# Substitutions in a nanobody against serine O-acetyltransferase

The target is a serine O-acetyltransferase from Bacillota, possibly a single domain of it: MVIGDYVNIGNNCKLYHGVTLGQNRGKFPKLGNNIIIYSGAKVIGDVNIGDNSVIGANSVVTNDMPSDSIIVGSPAKVVGKRTNIDEFY

The binder starts as this 116-residue nanobody: QVQLQESGGGLVQAGGSLRLSCVASGRSISGNIMVWFRQAPGKERKFVAAIYRTNTGYAESVKGRFTISRDNAKNTVHLQMNSLKPEDTAVYYCHSEDPRLAEEYWGKGTQVTVSS

Co-folded model of the target and the binder:
Amino acid sequence: MVIGDYVNIGNNCKLYHGVTLGQNRGKFPKLGNNIIIYSGAKVIGDVNIGDNSVIGANSVVTNDMPSDSIIVGSPAKVVGKRTNIDEFY
Amino acid sequence: QVQLQESGGGLVQAGGSLRLSCVASGRSISGNIMVWFRQAPGKERKFVAAIYRTNTGYAESVKGRFTISRDNAKNTVHLQMNSLKPEDTAVYYCHSEDPRLAEEYWGKGTQVTVSS
């Protein structure tokens, strides 16, 4: 896991193995609260990741991402909303 | 608590097709992010495709050729791979991500070899 000096991380975040929170031109990511970042994902540059969002494994995030979202891919995209209830399963 | 088992890999000629399956046991994967990755020798694992509910995402290198799907009744995810190229040669891994439990699980991988 690689985290730059000025990365801002909210409360209750879980970062898995091999996650990179990296700078681009001296600008670093800002993570909200309750974020999960799965193994090998990269979040690079001056981007804001909203509260409660999930970044899937090996995703590459280089743009701002909204709250309450499931985010996957390289380049990463929103593929759904995060839910906290089992009624959908 | 979740175990993933891939199948369907093998040797195939360029232009051919394979269908990978990933069967989960333990808990239901219906609410999980299901992802296929691949890893060629000496290279990093790379994202191939993901499905969350009915929404799908693909790496640019496989768009139009690969299709991810799920069968929640059988707790299974598939990757249909058409128009295969030698560059698709890799070990393909199934991955399950459950954000409600903050858990992830990896399969053991299945080898896909595409000959020219």

Residues are numbered sequentially along each chain, not by an antibody scheme. The site combines target loops bearing Lys14, Tyr16, Tyr38, Ser39 and Ala57 with strands bearing Ile70, Val72, Lys77 and Val79. The binder's CDR3 meets these loops, while CDR1 and CDR2 face the strands.

All structures and binding outcomes here come from computation, not experiment. Each variant is compared with the parent sequence, meaning the best design up to that point.

## Glutamate 104 to alanine

The binder's Glu104, in CDR3, rests against the target's Tyr16 and Tyr38 and hydrogen-bonds to its Ser39. What happens when it becomes alanine?

The variant ranks far worse and is dropped. It has no reliably modelled binding position. A methyl group can neither form the hydrogen bond nor cover much of the rings, and either loss could matter.

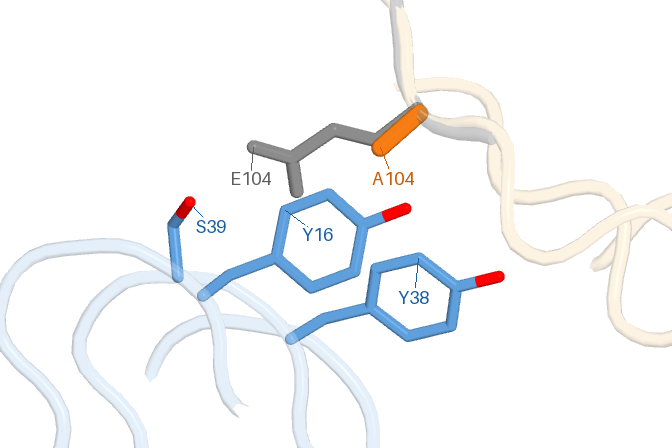
Glutamate 104 to alanine, overlaid on the parent's pose, with the old side chain gray, the new one orange and target Tyr16, Tyr38 and Ser39 blue. These views use one predicted model apiece and draw its polar contacts as dashes; the text counts only contacts that most of the models share.

## Glutamate 97 to methionine

Also in CDR3, Glu97 lies against target Tyr38 and Gly56 and hydrogen-bonds to the backbone of target Ala57. How does methionine compare?

Predicted binding is much stronger, and this variant becomes the parent sequence. Met97 keeps the Tyr38 and Gly56 contacts without the hydrogen bond. The binder's His95 now touches target Ala57, and its Glu104 gains a bond to the Ser39 backbone, although its Ala50 and Tyr52 ease away from target Val72 and Gly80, respectively. Burying a carboxylate means stripping away its water, so a nonpolar chain of similar length probably suits this spot better.

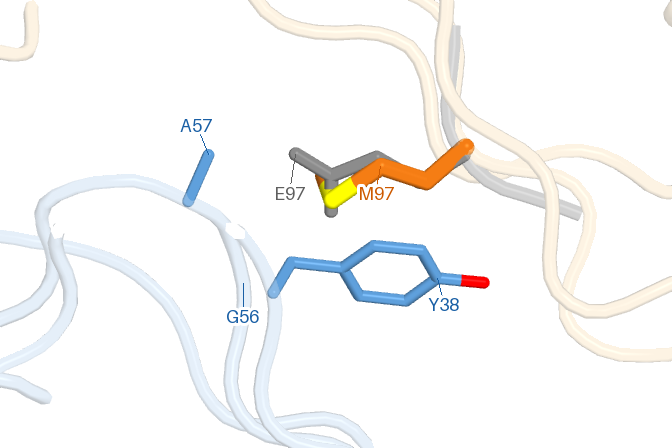
Glutamate 97 to methionine, with target Tyr38, Gly56 and Ala57.

## Aspartate 98 to isoleucine

The next CDR3 residue, Asp98, hydrogen-bonds to target Tyr38 through its own backbone. What does isoleucine do here?

The substitution is computed to be strongly unfavorable and is not kept. The backbone bond survives and binder Tyr52 regains target Gly80, while binder Glu104 loses its bond to the Ser39 backbone. These shifts hardly explain so large a drop. A branched, hydrophobic side chain may disturb the loop's shape.

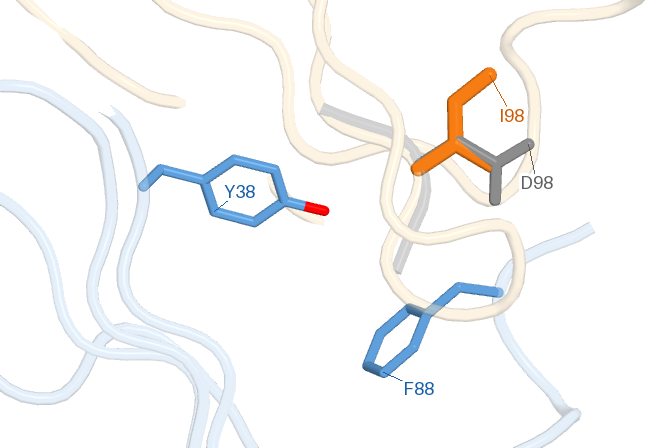
Aspartate 98 to isoleucine, with target Tyr38 and Phe88.

## Glutamate 104 to methionine

In the current parent, binder Glu104 touches target Tyr16 and Tyr38 and bonds to both the side chain and backbone of Ser39. How does methionine fare in its place?

Predicted binding is far weaker, so glutamate stays. The model finds no dependable arrangement for the complex. Methionine offers comparable reach but no carboxylate, which suggests that filling the space is not enough and the bonds to Ser39 matter.

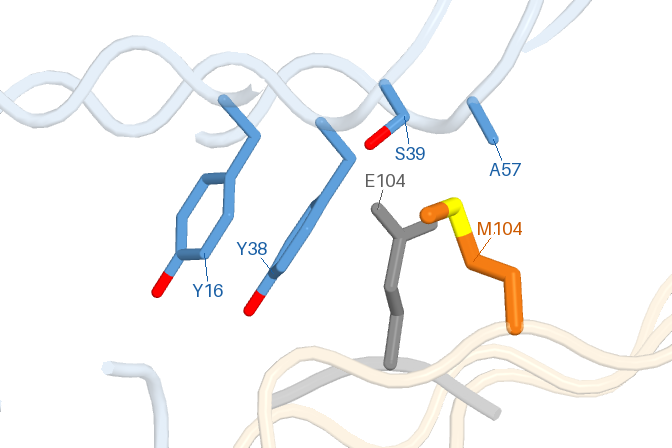
Glutamate 104 to methionine, with target Tyr16, Tyr38, Ser39 and Ala57.

## Glutamate 104 to tyrosine

Tyrosine brings a ring and a hydroxyl to the place where binder Glu104 meets target Tyr16, Tyr38 and Ser39. What is the result?

This variant also ranks far worse and is discarded, with its placement on the target uncertain. Small, flexible nonpolar and aromatic replacements all fall short, so the likely requirement is glutamate's ability to lie along the tyrosines while accepting hydrogen bonds from Ser39.

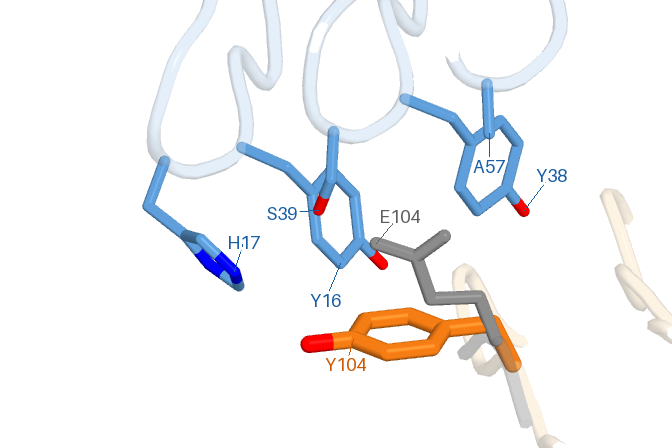
Glutamate 104 to tyrosine, with target Tyr16, His17, Tyr38, Ser39 and Ala57.

## Glycine 57 to tyrosine

The binder's Gly57, in CDR2, only grazes target Val79. What follows from putting tyrosine there?

The variant ranks better and takes over as the parent sequence. Tyr57 lies across target Val72, Gly73, Lys77 and Val79 and hydrogen-bonds to the backbone of Pro75. Elsewhere, binder Tyr52 regains target Gly80 and binder Met97 reaches target Ala57, while binder Phe47 loses contact with Val72. The ring probably helps by covering nonpolar surface that glycine leaves open, with the hydroxyl supplying a polar attachment.

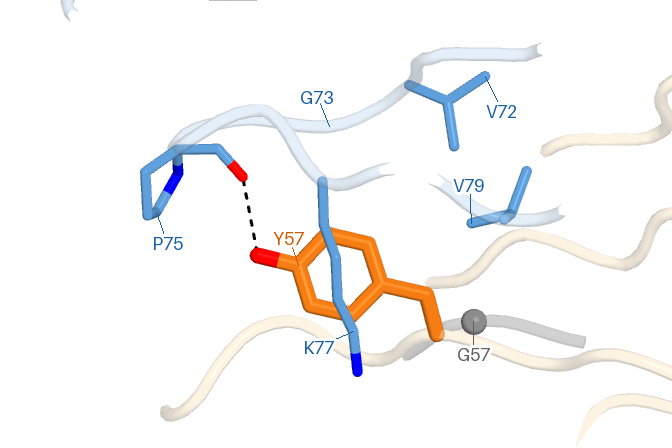
Glycine 57 to tyrosine, with target Val72, Gly73, Pro75, Lys77 and Val79.

## Histidine 95 to phenylalanine

At the base of CDR3, His95 sits against the target's Ala57. What is the effect of exchanging its ring for phenylalanine's?

The exchange is computed to be highly unfavorable, and histidine is retained. Phe95 still touches Ala57, but binder Met97 no longer does. The larger ring may crowd methionine, or histidine's polar nitrogens may support the loop; the contacts do not settle which.

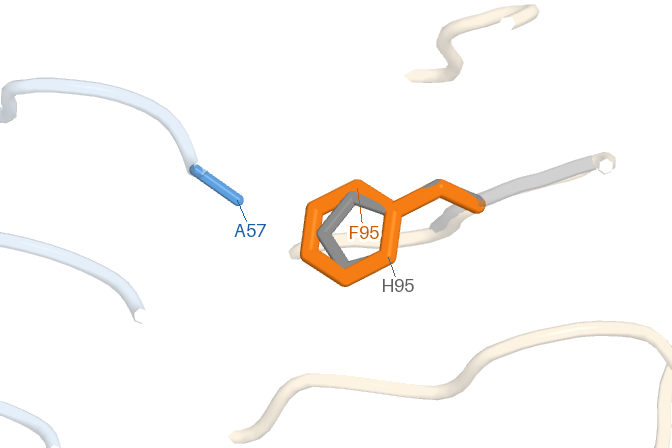
Histidine 95 to phenylalanine, with target Ala57.

## Alanine 50 to valine

Ala50, in the binder's CDR2, makes only marginal contact with target Val72. How does the larger valine perform?

It ranks about the same, so the parent sequence stands. Val50 does settle against Val72, but that small addition of nonpolar contact apparently counts for little.

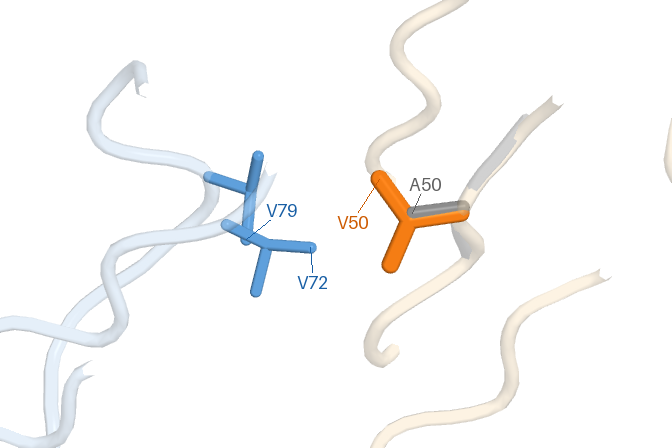
Alanine 50 to valine, with target Val72 and Val79.

## Arginine 53 to alanine

The binder's Arg53, in CDR2, hydrogen-bonds to target Thr83. What happens when it is cut back to alanine?

Predicted binding is essentially unchanged, and the substitution is not adopted. Ala53 has no consistent contact with the target. The arginine's bond seems dispensable, perhaps because water can serve the same groups about as well.

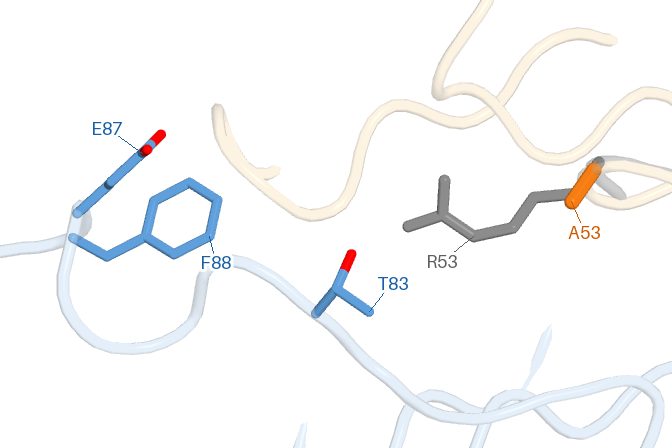
Arginine 53 to alanine, with target Thr83, Glu87 and Phe88.

## Glycine 31 to tyrosine

Gly31, in CDR1, has no persistent contact with the target. What does tyrosine do at this position?

The change is computed to be neutral and is left behind. Tyr31 makes no lasting contact either. Unlike the ring at binder position 57, this one seems to find no surface to settle on.

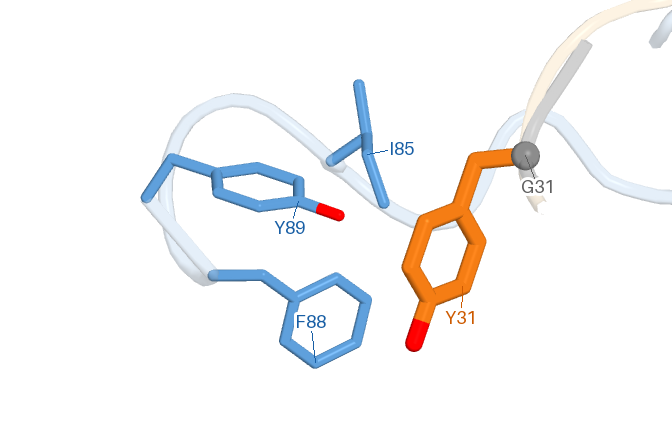
Glycine 31 to tyrosine, with target Ile85, Phe88 and Tyr89.

## Isoleucine 33 to tyrosine

Ile33, also in CDR1, nestles against the target's Ile70. How does tyrosine compare here?

Predicted binding weakens sharply, and the parent keeps isoleucine. No well-defined complex emerges. A plausible reading is that the isoleucines already fit closely, leaving too little room for a long, rigid ring with a polar tip.

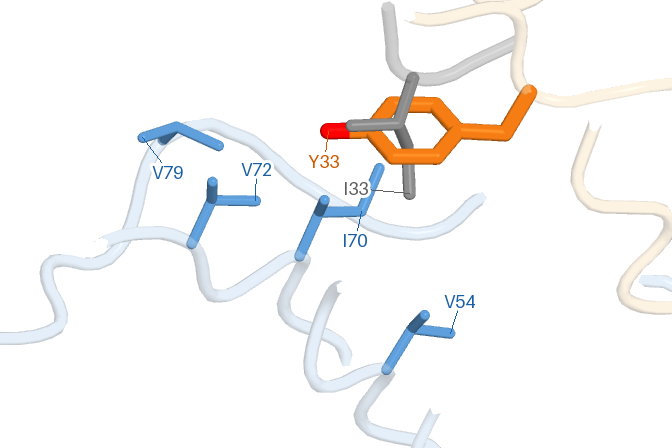
Isoleucine 33 to tyrosine, with target Val54, Ile70, Val72 and Val79.

## Aspartate 98 to asparagine

Binder Asp98 still meets target Tyr38 through a backbone hydrogen bond. What comes of asparagine, its uncharged counterpart?

The variant ranks level with the parent and is not carried forward. Asn98 preserves the backbone bond. Binder Glu104 loses its bond to the Ser39 backbone, just as with isoleucine, so that loss alone is unlikely to explain the earlier drop. Position 98 appears to need a small polar side chain more than a negative charge.

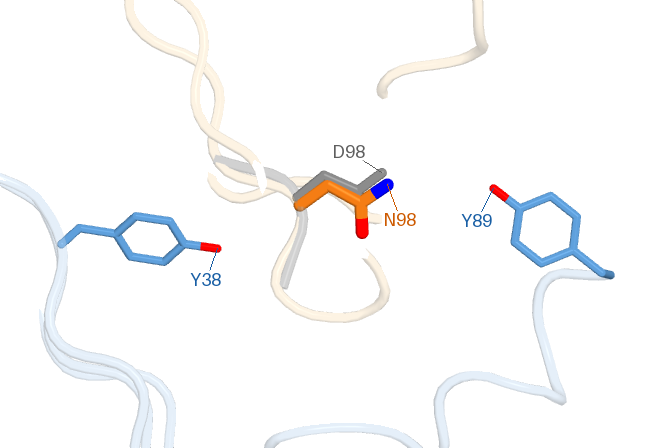
Aspartate 98 to asparagine, with target Tyr38 and Tyr89.

## Glutamate 103 to aspartate

Glu103, in CDR3, also uses its backbone to hydrogen-bond to target Tyr38. What does shortening it to aspartate do?

There is no appreciable change in predicted binding, and Glu103 remains. Asp103 makes the same bond. Because the contact runs through the main chain, the length of the acidic side chain probably matters little.

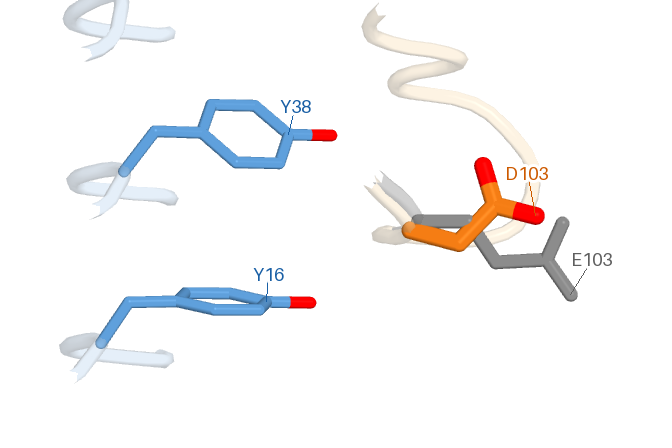
Glutamate 103 to aspartate, with target Tyr16 and Tyr38.

## Tyrosine 57 to aspartate

The binder's Tyr57 covers target Val72, Gly73, Lys77 and Val79 and bonds to the Pro75 backbone. How does aspartate fare there?

It ranks worse, so tyrosine stays. Asp57 forms a salt bridge with Lys77 and still touches Val79, but gives up Val72, Gly73 and Pro75. Binder Lys63 also ends up near the like-charged Lys77. The ion pair apparently cannot repay the loss of the ring's broad coverage and its hydrogen bond.

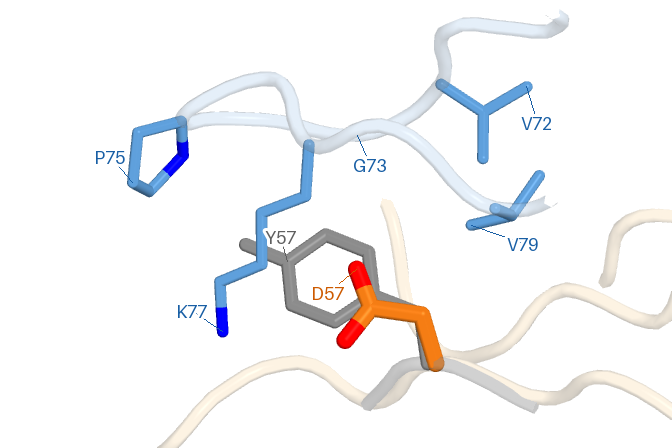
Tyrosine 57 to aspartate, with target Val72, Gly73, Pro75, Lys77 and Val79.

## Arginine 100 to phenylalanine

In the current parent, Arg100 of CDR3 leans on target Ile85. What changes with phenylalanine?

The two rank about equally, and arginine is kept. Phe100 lies against target Arg82, Thr83 and Asn84 instead. Binder Pro99 gains contact with target Ile70, while binder Glu104 loses its bond to the Ser39 backbone. The gains and losses may simply balance.

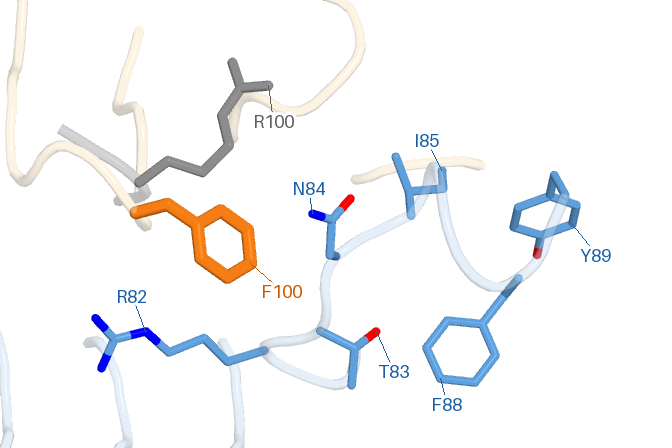
Arginine 100 to phenylalanine, with target Arg82, Thr83, Asn84, Ile85, Phe88 and Tyr89.

## Tyrosine 57 to lysine

Binder Tyr57 spans the patch formed by target Val72, Gly73, Pro75, Lys77 and Val79. What is the outcome with lysine?

The substitution is computed to be very unfavorable and is rejected. The model cannot place this variant with any certainty. Lysine removes the ring and would probably bring a positive charge close to target Lys77, which could explain why it fares worse than aspartate.

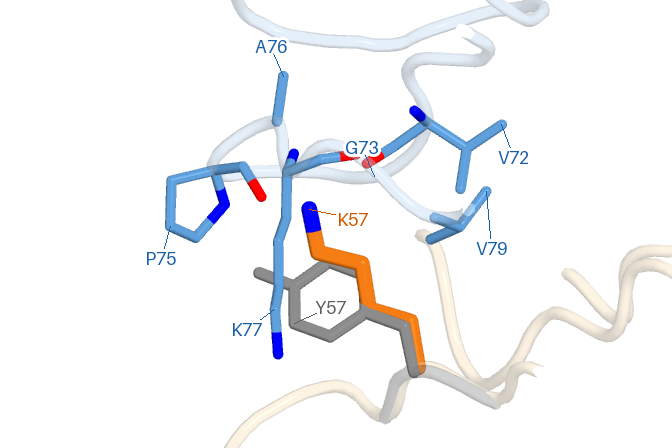
Tyrosine 57 to lysine, overlaid on the parent's pose, with target Val72, Gly73, Pro75, Ala76, Lys77 and Val79.

## The resulting design

The best design overall combines glutamate 97 to methionine with glycine 57 to tyrosine. It ranks far better than the starting nanobody, and its interface is predicted with confidence.

Its sequence is: QVQLQESGGGLVQAGGSLRLSCVASGRSISGNIMVWFRQAPGKERKFVAAIYRTNTYYAESVKGRFTISRDNAKNTVHLQMNSLKPEDTAVYYCHSMDPRLAEEYWGKGTQVTVSS

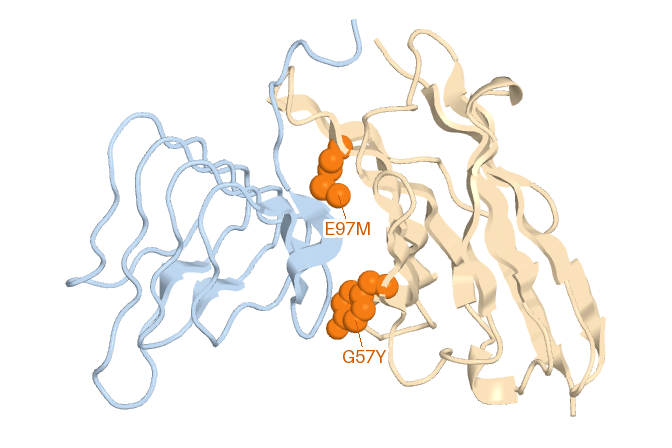
The whole final complex, with the target pale blue, the binder pale orange and the substituted side chains Tyr57 and Met97 as orange spheres.

## What this target wants from a binder

At the target's loops, the predictions favor glutamate at binder position 104, lying along Tyr16 and Tyr38 and bonding to Ser39. They favor nonpolar methionine at 97, against target Tyr38, Gly56 and Ala57, with histidine beside it at 95 and a small polar residue at 98.

At the target's strands, they favor a compact aliphatic side chain at binder position 33, against Ile70, and tyrosine at 57, covering the surface around Val72 and Val79. Binder positions 31, 50, 53, 100 and 103 each tolerate the substitution tried but show no predicted gain.

The predictions argue against replacing the binder's Glu104 with alanine, methionine or tyrosine, putting larger rings at 33 or 95, or placing isoleucine at 98. They also disfavor trading the ring at 57 for a charge, especially a positive one next to the target's Lys77.